# Substitutions in a nanobody designed against a gene transfer agent family protein

The target is a gene transfer agent family protein from Paracoccaceae. Its modelled binding site is largely helical, bordered by a strand and loop near the N-terminus. The binder is a nanobody (VHH) of 117 residues.

Target sequence: MANKIKGDVTLTHGGRTYTLRLDMNALADFEGSTGRNALEVFAAERMSITDMRALLHAGLQSRHEGLTLREAGEILQSNMGALGEAIVAAFPEADAGNGAPAEKARR

Starting binder: QVQLAESGGGLVQPGGSLRLSCSASGGLSDIYLLGWYRQAPGKQRELVASIGTYDPDRTNYADSVKGRFTISRDNVEKRVYLEMNNLKPEDTAVYYCNAKGLLSSYWGQGTQVTVSS

Here is the predicted structure of the unmutated complex.
Amino acid sequence: MANKIKGDVTLTHGGRTYTLRLDMNALADFEGSTGRNALEVFAAERMSITDMRALLHAGLQSRHEGLTLREAGEILQSNMGALGEAIVAAFPEADAGNGAPAEKARR
Amino acid sequence: QVQLAESGGGLVQPGGSLRLSCSASGGLSDIYLLGWYRQAPGKQRELVASIGTYDPDRTNYADSVKGRFTISRDNVEKRVYLEMNNLKPEDTAVYYCNAKGLLSSYWGQGTQVTVSS
Repeated sequence: MANKIKGDVTLTHGGRTYTLRLDMNALADFEGSTGRNALEVFAAERMSITDMRALLHAGLQSRHEGLTLREAGEILQSNMGALGEAIVAAFPEADAGNGAPAEKARR
Repeated sequence: QVQLAESGGGLVQPGGSLRLSCSASGGLSDIYLLGWYRQAPGKQRELVASIGTYDPDRTNYADSVKGRFTISRDNVEKRVYLEMNNLKPEDTAVYYCNAKGLLSSYWGQGTQVTVSS
């Protein structure tokens, strides 16, 4: 029960269970690999699949050392919502309307 | 994908109550937040309340509605509810159901809530 407060999220794929944790090392790995600022990416209306995979890959390393980027991509297919949950668990401001849909209609 | 349909709006006197319901259909696999926004004429759309799709204890409320409104969801029926109590004229707005995902966000068509004597 208390472990969910720290942003741990359980994922399943291919009959296996994975622990996703978006801690500071995961964020640093994400920023290093993408050149993007993590908090700006979380505040955006949409996240690219490339960024999702990189973030998921970074977040799986603490409990699944050596899991590859390609494997993270396979896990992502059925766990996008769980990734979103991990972001909100780690960064509560992300769900307070920071990424509220701006009207993206034509101007 | 996701299609959202609101119901439960209407005309109510100050101090009254309403319950909004939103049904979701389609694939919700990338959706991590469900919620309600509102927009009064001439004002910007604002968050009213949100709830996590995986953790129902993850709720957030606008300060103006805390203690009066309660968001909840039904995982089996894929519905989200907004219980609105002690309604005030300033709650008058179109209320929109929202589903936020990493790939896309989705909006309902809106339901009018009018609080007037």

Residues are numbered sequentially along each chain, without an antibody numbering scheme. All structures and effects on binding are computed, resting on a prediction model's assessment of the interface rather than on measurement. Each trial modifies the best design so far, called the parent, and is compared with it.

## Trial 1: G101V

If G101V is made, the parent is predicted to remain the better binder. Gly101, in the binder's CDR3, has no stable target contact, yet the valine variant cannot be docked with confidence. The loop may need a backbone shape that glycine allows.

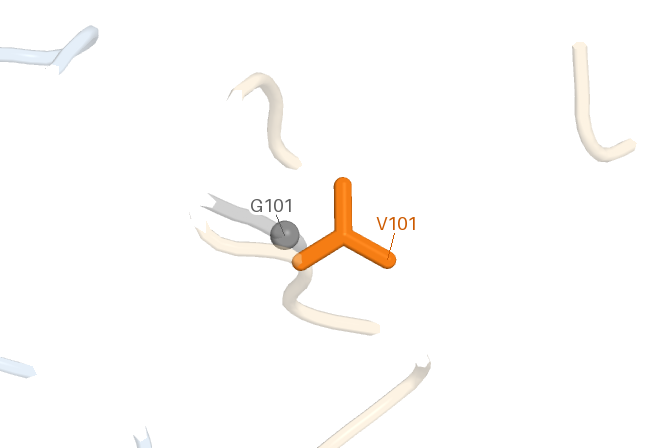
G101V, with no target residue near enough to draw; close-ups show old side chains in gray, new ones in orange and target residues in blue. Only one of the repeated predictions is pictured each time, with dashes for its possible hydrogen bonds; the text counts only contacts that most of the models share.

## Trial 2: D30I

Under D30I, predicted affinity falls. Asp30 of CDR1 rests against the target's Met80. Isoleucine might seem a natural partner for methionine, but the model finds no reliable binding arrangement, and the contacts do not explain why.

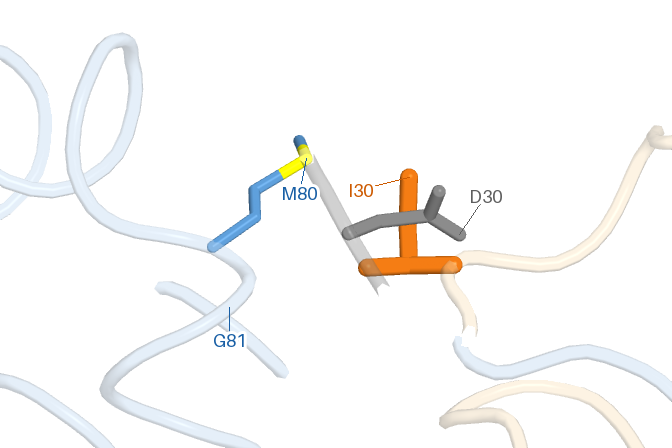
D30I beside target residues Met80 and Gly81.

## Trial 3: S50G

With S50G, the nanobody is predicted to bind more loosely. Ser50 of CDR2 only grazes the target's Asp95, but with glycine the complex becomes uncertain. The serine may support the binder's own structure.

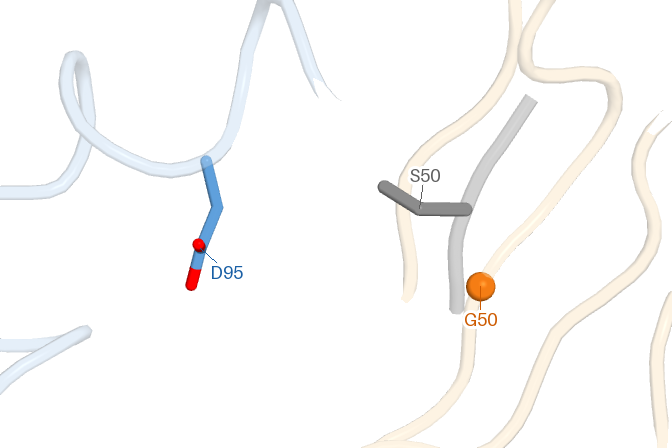
S50G near the target's Asp95.

## Trial 4: L102P

After L102P, the computed affinity is lower. Leu102 of CDR3 lies against the target's Met52, Leu83 and Gly84 and forms a main-chain hydrogen bond with Met47. Proline restricts the backbone and shortens the side chain's reach, which could explain why no dependable complex emerges.

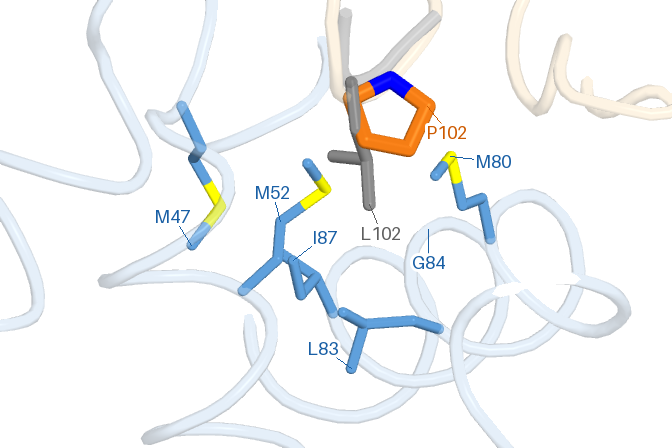
L102P among target residues Met47, Met52, Met80, Leu83, Gly84 and Ile87.

## Trial 5: Y54F+D55H

According to the model, Y54F+D55H probably lowers affinity. In CDR2, Tyr54 covers the target's Gly81, Ala82 and Glu85, while Asp55 just brushes Glu85. The pair removes a hydroxyl and a negative charge, leaving the binder's placement unresolved; neither change can be singled out.

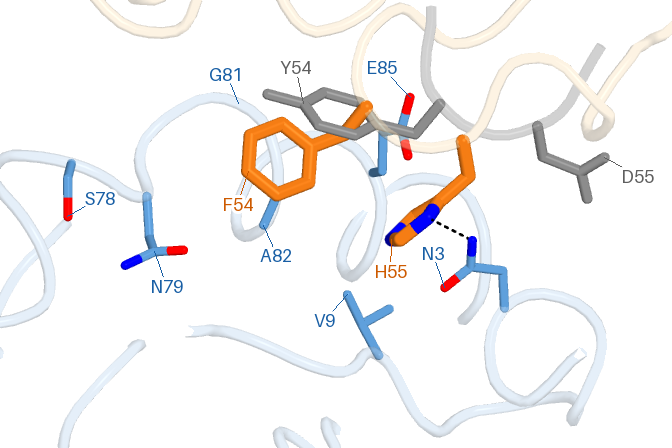
Y54F+D55H with target residues including Asn79, Gly81, Ala82 and Glu85.

## Trial 6: L102F+L103R

L102F+L103R is expected to reduce affinity. Both CDR3 leucines contact the target's Met52, and Leu103 also touches Met80 and hydrogen-bonds through its backbone to Arg46. A rigid ring and a positive charge arrive together, so the loss of a credible complex cannot be assigned to either.

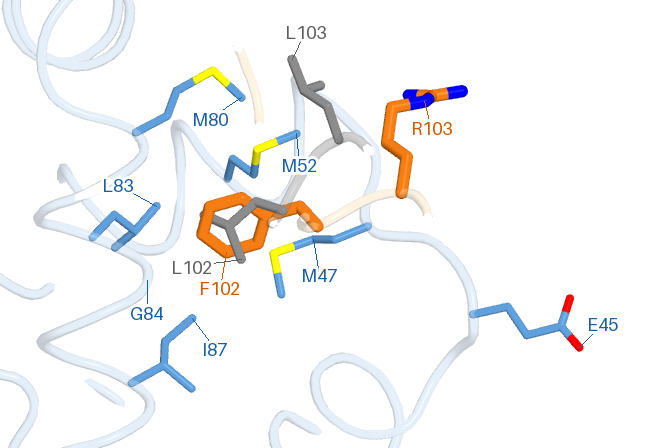
L102F+L103R with target residues including Met47, Met52 and Met80.

## Trial 7: Y32L+L33V

If Y32L+L33V is adopted, the model expects the parent to bind better. In CDR1, Tyr32 lies over the target's Gly84 and Val88, and Leu33 is at the margin of Asp95. Both replacements are smaller and may leave gaps; the variant has no well-defined position on the target.

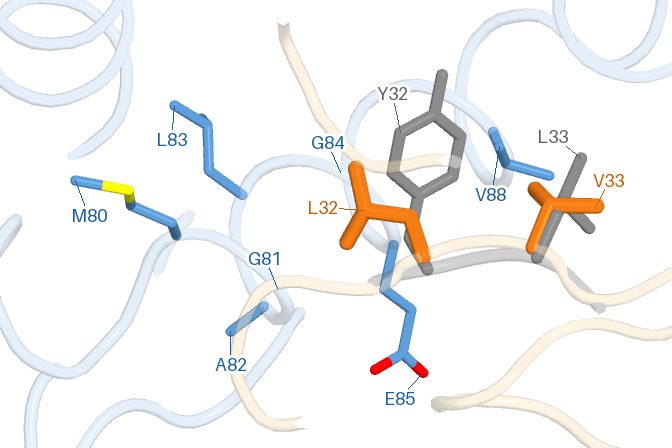
Y32L+L33V laid onto the parent's pose, near target residues including Gly84, Glu85 and Val88.

## Trial 8: Y54L+D55P

Under Y54L+D55P, predicted affinity declines. The binder loses the ring that covers the target's Gly81 and Ala82, and proline constrains the backbone near Glu85. Either could account for the uncertain docking.

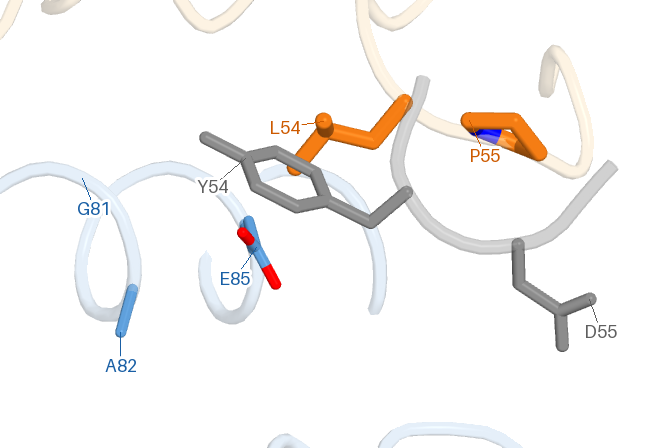
Y54L+D55P facing target residues Gly81, Ala82 and Glu85.

## Trial 9: Y32W

With Y32W, modelled binding is looser. Tryptophan keeps an aromatic ring where the binder's Tyr32 meets the target's Gly84 and Val88, yet gives no trustworthy complex. Together with trial 7, this suggests a preference for tyrosine's size or hydroxyl.

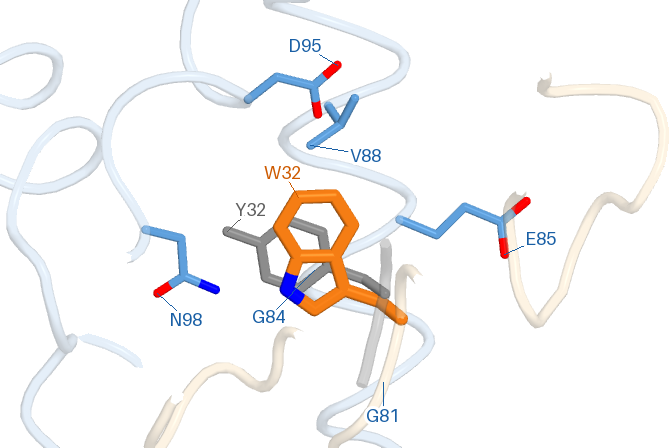
Y32W with target residues including Gly84, Val88 and Asp95.

## Trial 10: L102M

After L102M, the computed affinity is much higher. The binder's Met102 keeps leucine's contacts with the target's Met52 and Gly84 and packs against Met47 and Met80, giving up Leu83 and the main-chain bond to Met47. A flexible, unbranched side chain plausibly fits this methionine-rich patch better than leucine, proline or phenylalanine.

The binder also shifts. Its Ser29 gains contact with the target's Ser78 and a main-chain hydrogen bond with Met80, its Thr53 backbone bonds to Glu85, and its Leu103 leaves Met52. This variant becomes the parent.

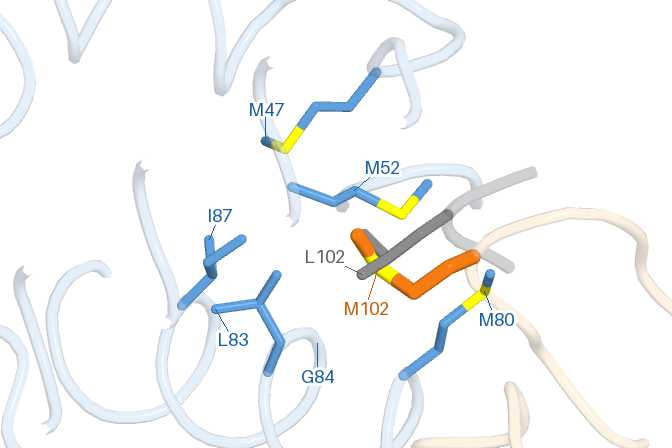
L102M among target residues Met47, Met52, Met80, Leu83, Gly84 and Ile87.

## Trial 11: R58K+L103F

According to the model, R58K+L103F probably lowers affinity sharply. Arg58 of CDR2 forms a salt bridge with the target's Glu85 and touches Ala89, while the binder's Leu103 contacts Met80 and Arg46. Lysine offers fewer hydrogen bonds and phenylalanine adds rigid bulk, but which leaves the complex unresolved is unknown.

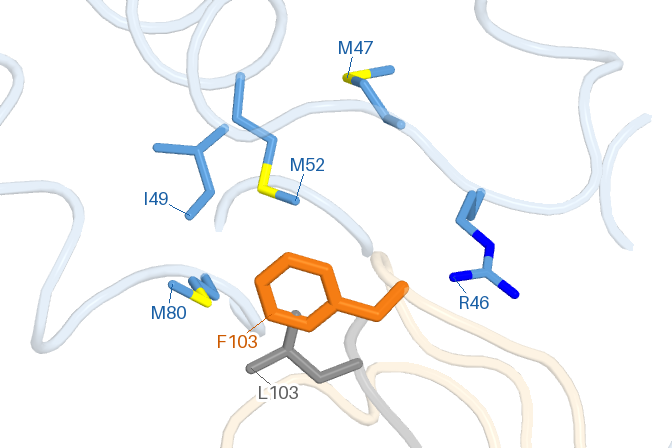
L103F with target residues Arg46, Met47, Ile49, Met52 and Met80.

## Trial 12: G52K

G52K is expected to reduce affinity greatly. Gly52 of CDR2 makes only glancing contact with the target's Glu85. Lysine could in principle pair with that carboxylate, but no convincing complex forms, perhaps because there is no room for a long side chain.

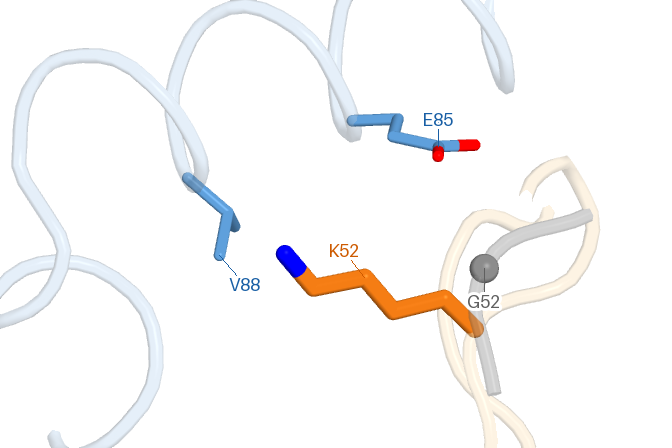
G52K near target residues Glu85 and Val88.

## Trial 13: D55T

If D55T is made, the variant is predicted roughly to match the parent, which is retained. The binder's Asp55 now forms a salt bridge with the target's Lys4 and a backbone hydrogen bond to Glu85. Threonine keeps the latter and trades the bridge for another hydrogen bond to Glu85, while the binder's Tyr54 and Arg58 lose their packing against that glutamate. The changes appear to cancel.

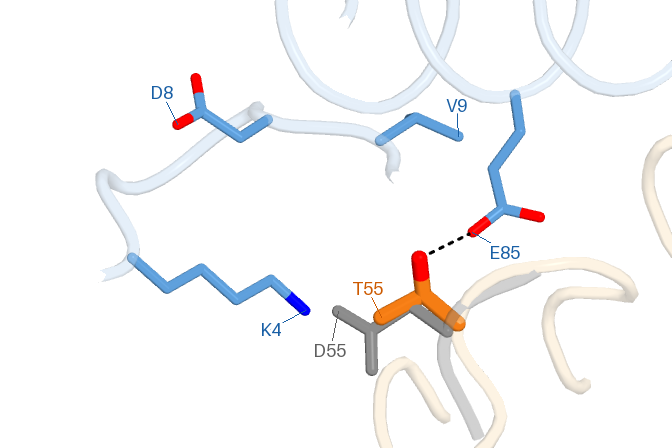
D55T with target residues Lys4, Asp8, Val9 and Glu85.

## Trial 14: G101F

Under G101F, predicted affinity drops steeply. The binder's Gly101 still has no lasting target contact, and phenylalanine, like valine, prevents confident docking. This strengthens the inference that CDR3 needs glycine's small size or flexibility here.

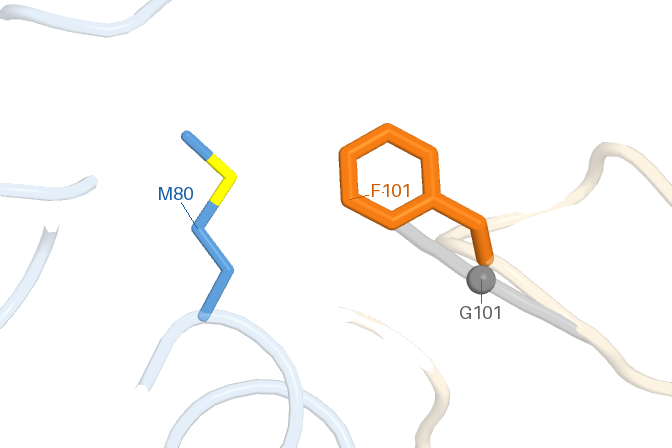
G101F laid onto the parent's pose, near the target's Met80.

## Trial 15: L103R

With L103R, the nanobody is predicted to bind more tightly. Arg103 keeps leucine's contact with the target's Met80 but loses the backbone bond to Arg46. Elsewhere, the binder's Tyr54 exchanges packing on Glu85 for contact with Leu11 and a hydrogen bond to Asn79, so the benefit may be indirect. The result also casts suspicion on Phe102 in trial 6, although that parent differed. This variant becomes the parent.

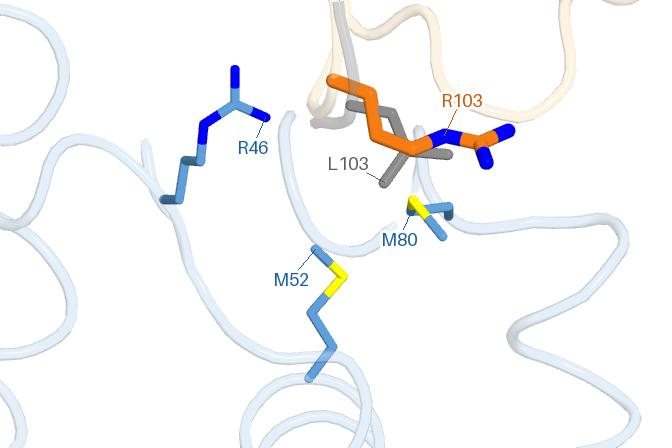
L103R beside target residues Arg46, Met52 and Met80.

## Trial 16: Y54F

After Y54F, the computed affinity is much lower. Without the hydroxyl, the binder's Phe54 still covers the target's Gly81 and Ala82 and packs against Glu85, but loses Val9, Leu11 and the hydrogen bonds to Asn79 and Glu85.

The binder shifts, breaking its hydrogen bonds from Tyr32 to Asp95 and from Thr53 to Glu85. Its Met102 gains contact with Ile87, but its Asp55 approaches the like-charged Glu85. The hydroxyl appears to anchor CDR2, consistent with both earlier replacements of Tyr54.

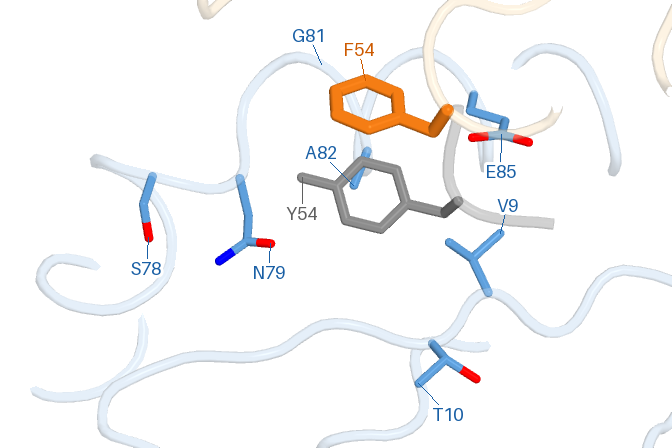
Y54F with target residues including Val9, Asn79, Gly81, Ala82 and Glu85.

## Trial 17: T53A+S105D

According to the model, T53A+S105D probably raises affinity. Ala53 of CDR2 preserves threonine's backbone hydrogen bond to the target's Glu85, while position 105 of CDR3 has no stable target contact as serine or aspartate. The contacts do not explain the gain, and neither substitution can be credited alone. Both are kept.

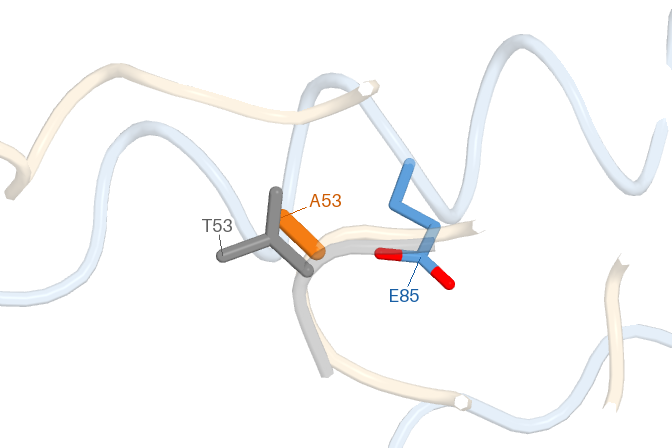
T53A beside the target's Glu85.

## What the predictions favor

The best design carries T53A+L102M+L103R+S105D. Its interface is modelled with confidence, and it is predicted to bind far better than the starting nanobody.

Final binder: QVQLAESGGGLVQPGGSLRLSCSASGGLSDIYLLGWYRQAPGKQRELVASIGAYDPDRTNYADSVKGRFTISRDNVEKRVYLEMNNLKPEDTAVYYCNAKGMRSDYWGQGTQVTVSS

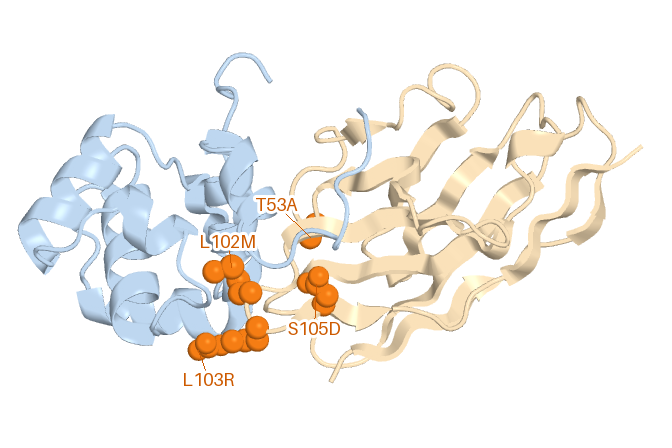
The final complex, with the target pale blue, the binder pale orange and side chains that differ from the start as orange spheres.

In CDR3, the predictions favor flexible methionine at 102, against the target's Met52, Met80 and Gly84, and arginine at 103, alongside Met80. In CDR1, Ser29 bonds to the main chain of Met80 and Gly81, Asp30 rests on Met80, and tyrosine is preferred at 32, where it covers Gly84 and Val88 and hydrogen-bonds to Asp95.

In CDR2, position 54 calls for tyrosine, with its ring on the target's Gly81 and Ala82 and its hydroxyl available to Asn79. The target's Glu85 engages the binder's backbone at 53 to 55 and forms a salt bridge with Arg58. Position 53 accepts alanine, and 55 takes aspartate or threonine.

The predictions argue against removing the Tyr54 hydroxyl, or placing proline at 102, tryptophan at 32 or isoleucine at 30. They also favor leaving the binder's Ser50, Gly52 and Gly101 unchanged, even though these residues make little or no contact with the target.